# Tuning a nanobody against a Diabrotica fatty acid-binding protein

The target is a liver-like fatty acid-binding protein from Diabrotica.

Target sequence: MVLTGKYTVVGEENFANYLSAMGFPYNYVKYSIDIKQDPDKVTVIKSYEGKSKAVVIPLGVEYEETNALGVVVKCMARFEGDILIVQAGDVTKTYTFTPTGGNIVYKSPISSGKLIFKSDE

Starting nanobody, numbered sequentially along the chain: EVQLVESGGGLVQAGGSLGLSCSASGLTVSSYFNGWYRQAPGKQREFVARIDYDGSTYYADTVKGRFTISRDNAKNTVYLQMNSLKPEDTAVYYCSSYGSGGRYYWGQGTLVTVSS

Predicted starting complex, target first:
């Protein structure tokens, strides 16, 4: 499975400005993710400072995520080729990962930003 | 249909004050995060202030201490009091509501011009 792997944030492009433009009261942190891709879902485990949270992303069906503001967001996820696209309310998240690393692009109506990851293996 | 309508924009001299209002219909402001954003010519729309449904407020660093966001739930209206205005505060000001489903609603904007 193309996305399956362990990755750590190593950089960003305009992500702090993206968060500010969206009115989020926080900065990004250099977290790790463990991605497991199955035929019908993608599981993402986000870890930072000994704490972890899992998000199960079913493909082709609506599901919910709660964002850092506590807002429940209706989401829909699909693949375009090897790229996972998650529509989370008015934000599109695009996961592009390879054996060496990858990125997540966040795009909203008014701003965009990118987190850049390296593979841990 | 959700509508957010801003009012109160105009021309004001530097050092002056101006109050903006945002009247909402089709949603209840107390159930949403309500905010003000602004867009100067040639720039991206930027965050100014937000009031959460529990009444907590947040401000961009550039306006802290000068601007105050508030909400009147009975009138379904959000306000932005702007004091000590500077020419760099010149922009179109938009109110917003953000809530369940992760969708932003926007008003049409009201122009604030601060002259020196």
């Amino acid at each position: 499975m193309v996305l399956t792997g362990k990755y750590t944030v190593v950089g960003e492009e305009n992500f702090a400005n993206y968060l500010s433009a969206m009115g989020f009261p926080y900065n990004y942190v250099k977290y790790s993710i463990d991605i497991k891709q199955d035929p019908d879902k993608v599981t993402v485990i986000k870890s930072y400072e000994g704490k972890s949270k899992a998000v199960v992303i079913p493909l082709g069906v609506e599901y919910e995520e709660t964002n850092a503001l506590g807002v429940v967001v209706k989401c829909m996820a699909r693949f375009e080729g090897d790229i996972l696209i998650v529509q989370a309310g008015d934000v599109t998240k695009t996961y592009t990962f390879t054996p060496t690393g990858g990125n997540i692009v966040y795009k909203s109506p008014i701003s965009s930003g990118k987190l850049i990851f390296k593979s841990d293996e | 249909e959700v509508q957010l309508v801003e009012s109160g924009g105009g021309l004001v001299q530097a050092g002056g004050s101006l109050g903006l209002s945002c009247s909402a219909s089709g949603l209840t402001v107390s159930s949403y995060f309500n905010g003000w954003y602004r867009q100067a010519p040639g720039k991206q729309r930027e965050f100014v202030a937000r009031i959460d449904y529990d009444g907590s407020t947040y401000y961009a660093d550039t306006v802290k201490g000068r601007f105050t966001i508030s909400r009147d739930n009975a009138k379904n209206t959000v306000y932005l009091q702007m004091n000590s205005l500077k020419p760099e505060d010149t922009a179109v000001y938009y109110c917003s509501s953000y809530g369940s489903g992760g969708r932003y609603y926007w008003g049409q904007g009201t122009l604030v011009t601060v002259s020196s």

All structures and outcomes here come from computational prediction, and none is measured in an assay.

## 1. G99K

The binder's Gly99, in CDR3, only grazes the target's Val71. Predicted affinity after G99K stands far below that of the starting design. The variant has no reliable placement on the target, perhaps because the loop needs glycine's small size or flexibility here.

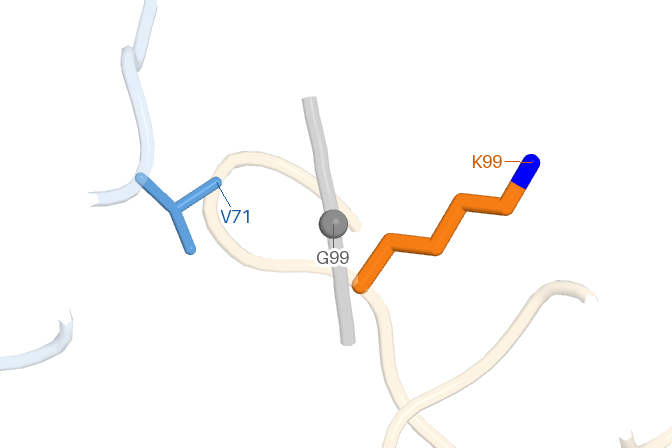
G99K near the target's Val71, with the old side chain gray, the new one orange and target residues blue. These views use one predicted model apiece and draw its polar contacts as dashes; the text counts only contacts that most of the models share.

## 2. R50Y

Arg50, in CDR2, hydrogen-bonds to the backbone of the target's Gly23. Computed binding is weaker with R50Y. Tyrosine rests against the target's Leu69, but that apparently does not repay the lost hydrogen bond.

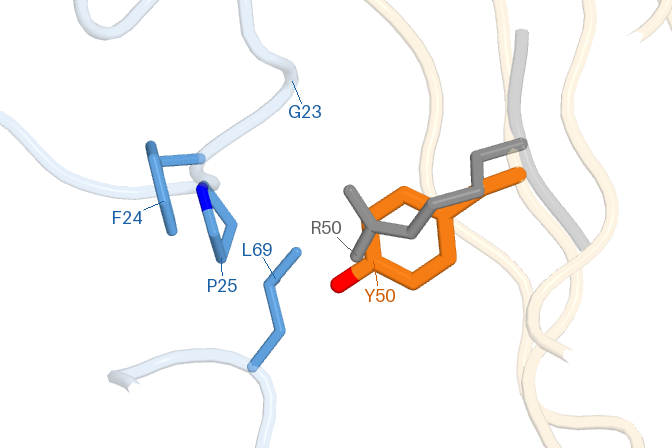
R50Y with the target's Gly23, Phe24, Pro25 and Leu69.

## 3. F33V

Phe33, in CDR1, lies against the target's Leu69 and Val71. F33V increases predicted affinity, and this variant becomes the current lead.

Valine only brushes those two residues, but other contacts appear. The binder's Phe47 forms a backbone hydrogen bond with the target's Ala21, while its Arg50 reaches Leu69 and its Tyr53 reaches Val71. Removing the bulky ring probably lets the surrounding surface settle closer.

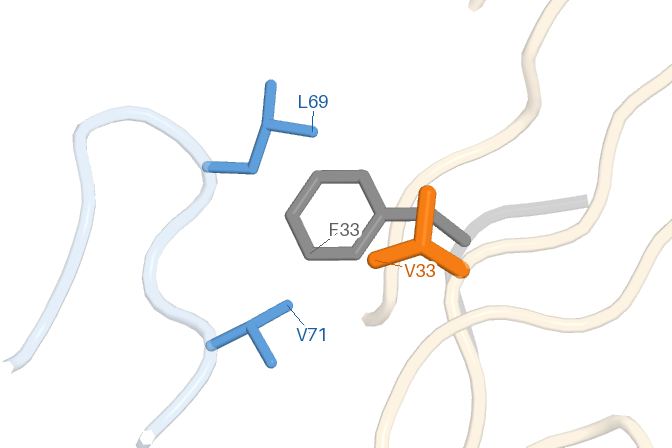
F33V beside the target's Leu69 and Val71.

## 4. D54E

Asp54, in CDR2, has no lasting contact with the target. The prediction for D54E is favorable, so it joins F33V in the current lead. Glutamate makes no lasting contact either, and the binder's Phe47 loses some packing against the target's Ala21. The contacts do not explain this gain.

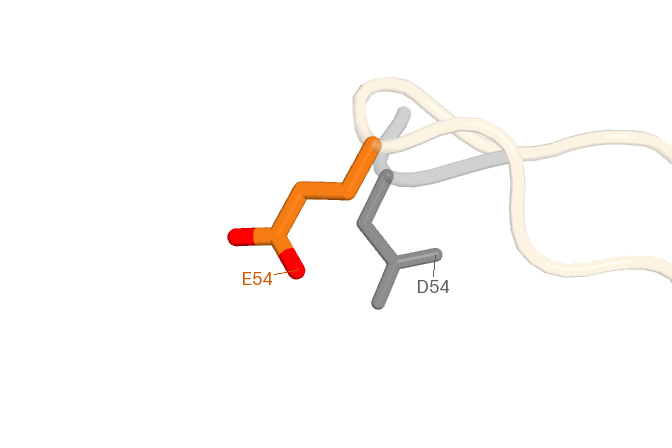
D54E, with no target residue close enough to draw.

## 5. Y104I

Tyr104, in CDR3, leans on the target's Met22 and hydrogen-bonds through its backbone to Asp90. With Y104I in place, the binder is predicted to underperform the current lead by a wide margin.

The Asp90 bond survives, but the Met22 contact goes, and the binder's Phe47 trades its hydrogen bond to Ala21 for simple packing. Isoleucine is hydrophobic, yet probably lacks the reach and flat face needed to cover Met22.

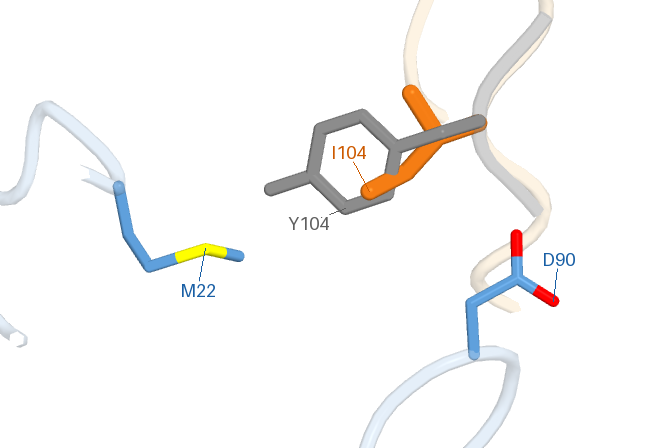
Y104I with the target's Met22 and Asp90.

## 6. Y98L

Tyr98, in CDR3, hydrogen-bonds to the target's Asn67 and sits against Leu69 and Val71. As modeled, Y98L leaves binding essentially unaffected, and it is not carried forward.

Leucine keeps only the Val71 contact, while the binder's Tyr104 gains packing against the target's Asp90. That adjustment may offset the losses, and the Asn67 bond appears not to be indispensable.

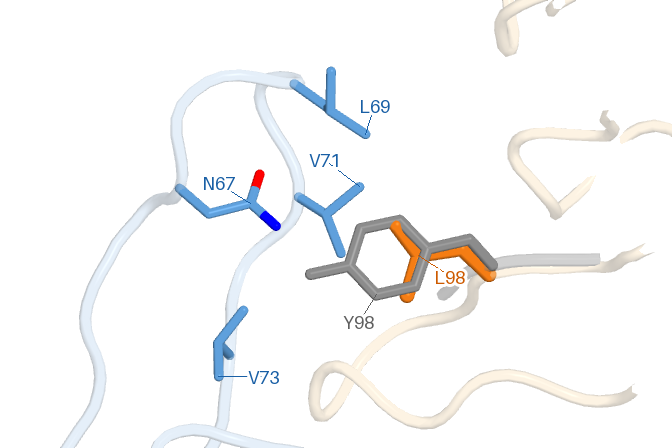
Y98L among the target's Asn67, Leu69, Val71 and Val73.

## 7. S100D

Ser100, in CDR3, does not consistently touch the target. Predicted affinity after S100D stands above that of the current lead, which now becomes F33V + D54E + S100D.

Aspartate also stays out of steady contact, and the binder's Gly101 loses its backbone hydrogen bond to the target's Val72. A shift in the loop could be involved, but the contacts give no clear reason for the improvement.

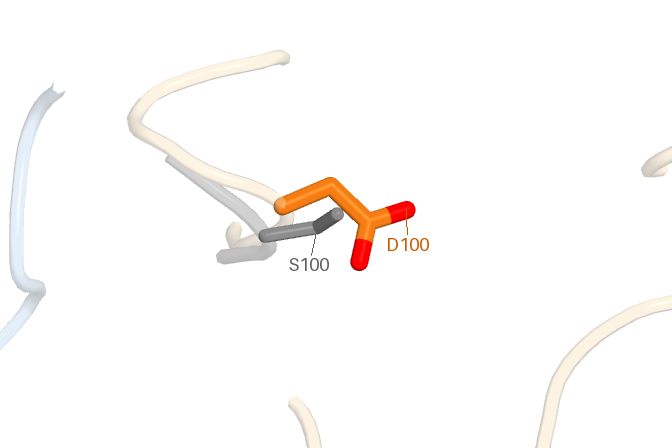
S100D, with no target residue near enough to show.

## 8. G102N

Gly102, in CDR3, shares a backbone hydrogen bond with the target's Asp90. Computed binding is much weaker with G102N, and the binding arrangement becomes uncertain. A side chain may crowd the target here, or the loop may require backbone angles that glycine adopts most easily.

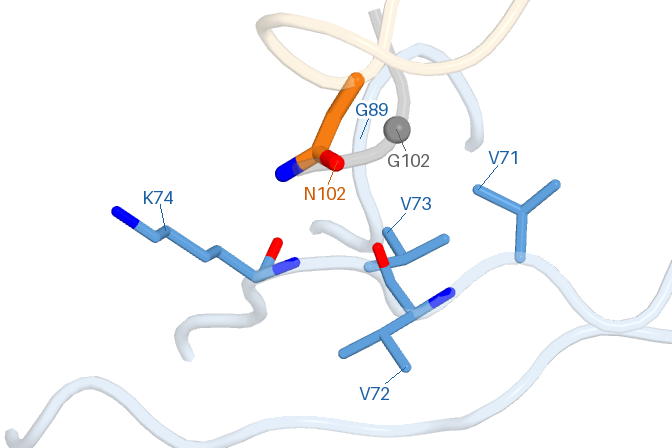
G102N near the target's Val71, Val72, Val73, Lys74 and Gly89.

## 9. Y104M

The current lead still has Tyr104, touching the target's Met22 and bonded to Asp90. Y104M sharply decreases predicted affinity. Like isoleucine, methionine keeps the backbone bond and loses Met22. Even a longer, flexible hydrophobic chain seems a poor substitute for the ring.

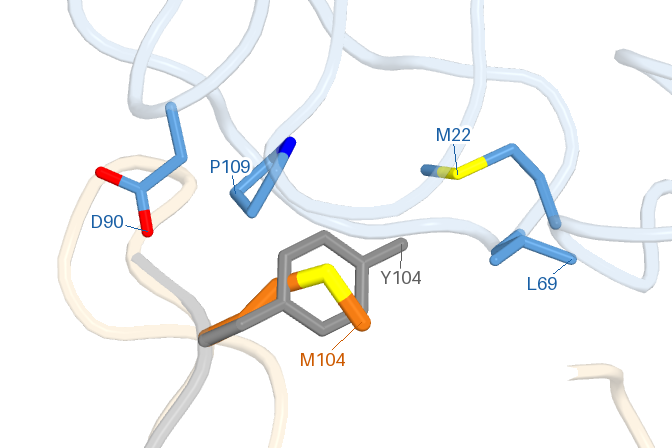
Y104M with the target's Met22, Leu69, Asp90 and Pro109.

## 10. G102D

This substitution puts an acid in place of Gly102, the backbone partner of the target's Asp90. The prediction for G102D is strongly unfavorable, and no dependable binding arrangement emerges. Repulsion from Asp90 could contribute, but neutral asparagine also fares badly, which points toward size or backbone geometry.

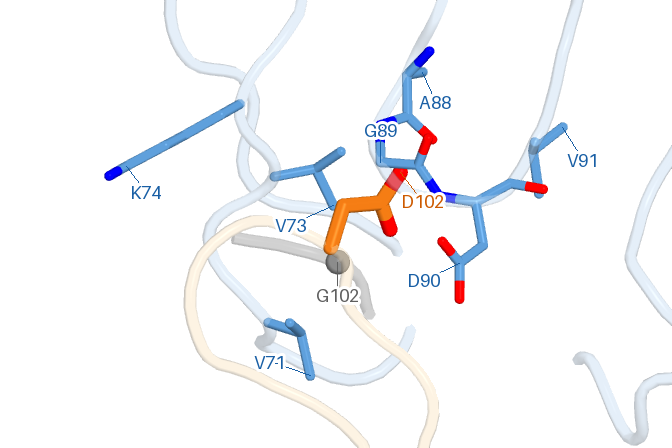
G102D laid onto the earlier design's pose, near the target's Val71, Val73, Lys74, Gly89 and Asp90.

## 11. G102R

Here Gly102, with its backbone bond to the target's Asp90, gives way to a long, positive side chain. With G102R in place, the binder is predicted to fall far short of the current lead.

Arginine keeps that bond and adds a salt bridge to the target's Glu62, but it also presses against the positive Lys74. Repulsion may add to the cost of losing glycine. A new salt bridge does not guarantee a better interface.

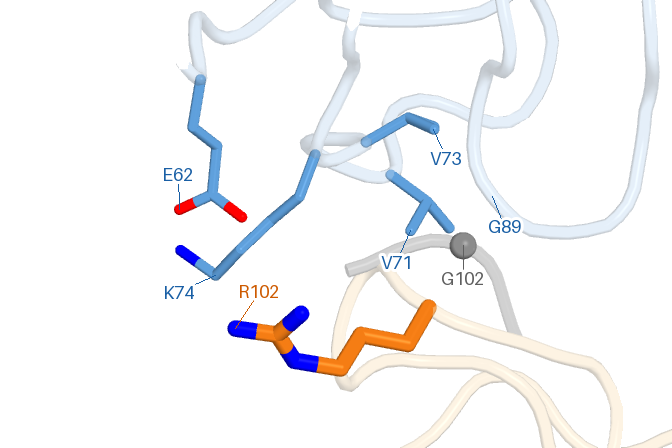
G102R with the target's Glu62, Val71, Val73, Lys74 and Gly89.

## 12. Y98F

This substitution removes the hydroxyl from Tyr98, which bonds to the target's Asn67 while its ring meets Leu69 and Val71. As modeled, Y98F impairs binding.

Phenylalanine retains both hydrophobic contacts and loses the hydrogen bond. Leucine loses that bond too without a clear penalty, so the bond alone cannot explain the result. Possibly a rigid ring earns its space only when anchored, whereas leucine lets its neighbors adjust.

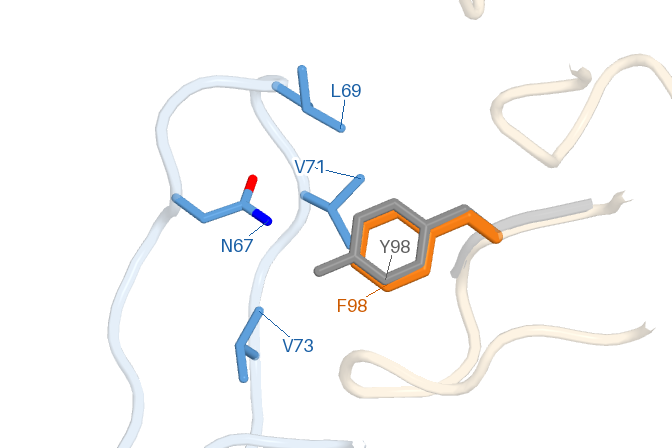
Y98F among the target's Asn67, Leu69, Val71 and Val73.

## 13. G101D

In the current lead, Gly101 of CDR3 makes a backbone hydrogen bond with the target's Lys74. Predicted affinity after G101D stands far below that of the lead.

Aspartate loses this bond and only skims the target's Gly89, and the binder's framework Gln44 loses a hydrogen bond to the target's Ser111. Although an acid near lysine looks attractive, glycine's ability to lie close to the strand probably matters more.

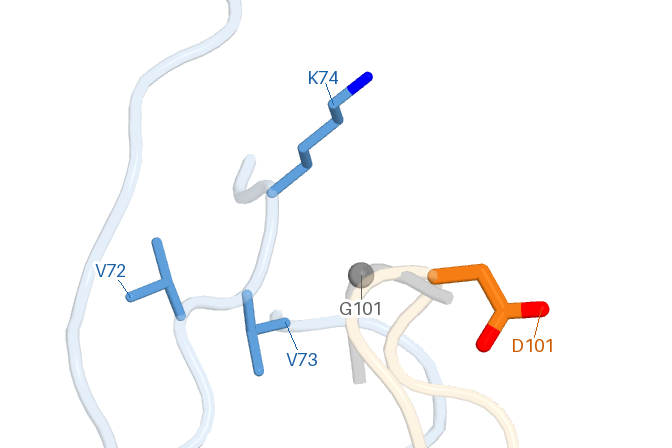
G101D beside the target's Val72, Val73 and Lys74.

## 14. S31N

Ser31, in CDR1, has no persistent target contact. Computed binding is about the same with S31N, so the current lead keeps serine. Asparagine also stays clear of the target, as fits a mild polar swap outside the interface.

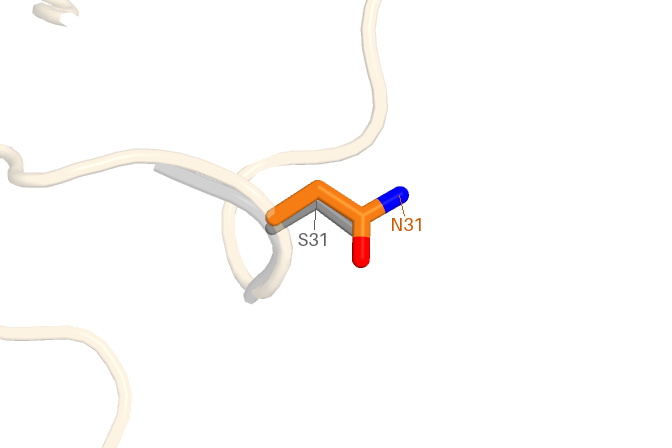
S31N, with no target residue within drawing range.

## 15. R50T

Arg50 now both hydrogen-bonds to the backbone of the target's Gly23 and rests against Leu69. R50T greatly decreases predicted affinity.

Threonine makes only faint contact with Gly23. The binder's Tyr58 picks up the target's Pro25, but the bonds from Gln44 to Ser111 and from Phe47 to Ala21 disappear. Together with R50Y, this suggests that the position needs both arginine's reach and its hydrogen-bonding tip.

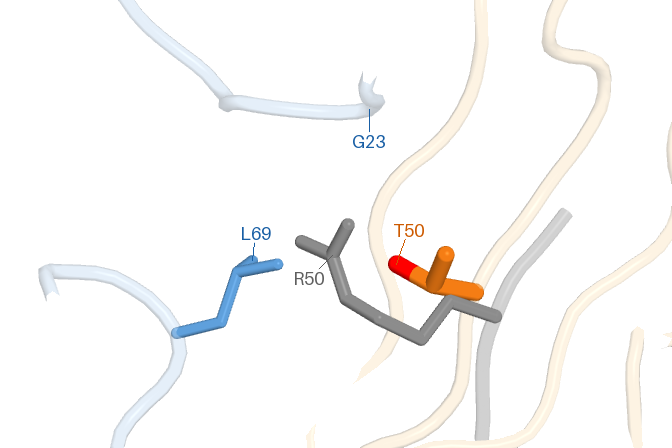
R50T with the target's Gly23 and Leu69.

## 16. G102A

This substitution adds just a methyl group to Gly102, whose backbone bonds to the target's Asp90. The prediction for G102A is strongly unfavorable, with no trustworthy placement on the target. Small, polar, acidic and basic replacements all lose heavily, so the requirement is probably glycine itself.

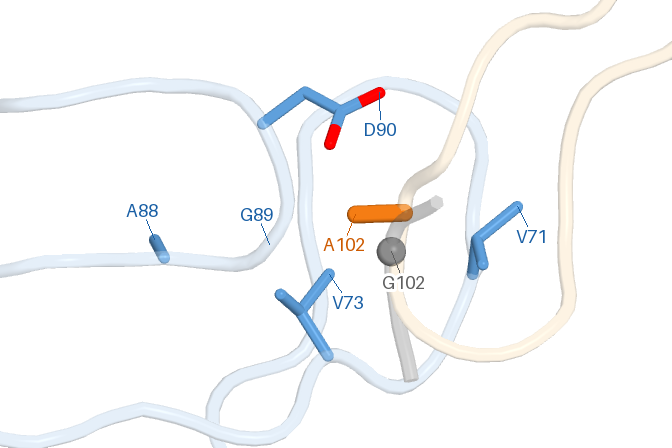
G102A near the target's Val71, Val73, Ala88, Gly89 and Asp90.

## What this target wants from a binder

The best design is F33V + D54E + S100D. It is predicted to bind far better than the starting nanobody, with a confidently modeled interface.

Final sequence: EVQLVESGGGLVQAGGSLGLSCSASGLTVSSYVNGWYRQAPGKQREFVARIDYEGSTYYADTVKGRFTISRDNAKNTVYLQMNSLKPEDTAVYYCSSYGDGGRYYWGQGTLVTVSS

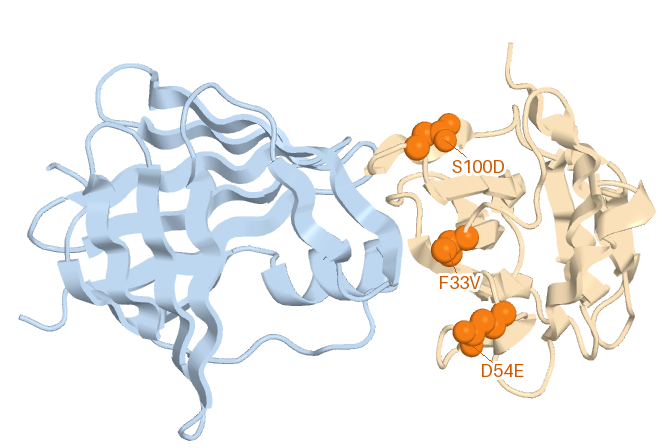
The final complex, with the target pale blue, the binder pale orange and the side chains that differ from the start as orange spheres.

The predictions favor a CDR3 that approaches through its backbone, with Gly101 bonding to the target's Lys74 and Gly102 to Asp90. Every replacement tried at these glycines or at Gly99 is very costly, even when it brings a salt bridge.

At the target's Ala21 to Gly23, they favor the binder's Tyr104 ring against Met22 and the long Arg50 reaching the Gly23 backbone. Aliphatic substitutes at 104, and tyrosine or threonine at 50, are best avoided. At the hydrophobic Leu69 and Val71 patch, valine is preferred to phenylalanine at binder position 33, and position 98 accepts tyrosine or leucine better than phenylalanine.

The framework also contributes in the model, though it is untested by substitution. Tyr37 and Phe47 hydrogen-bond to the target's Met22 and Ala21, Gln44 bonds to Ser111, and Tyr37, Arg45 and Trp106 gather around Ile110.

Finally, the predictions favor glutamate at binder position 54 and aspartate at 100. Neither steadily touches the target, so they are no evidence for a general preference for negative charge.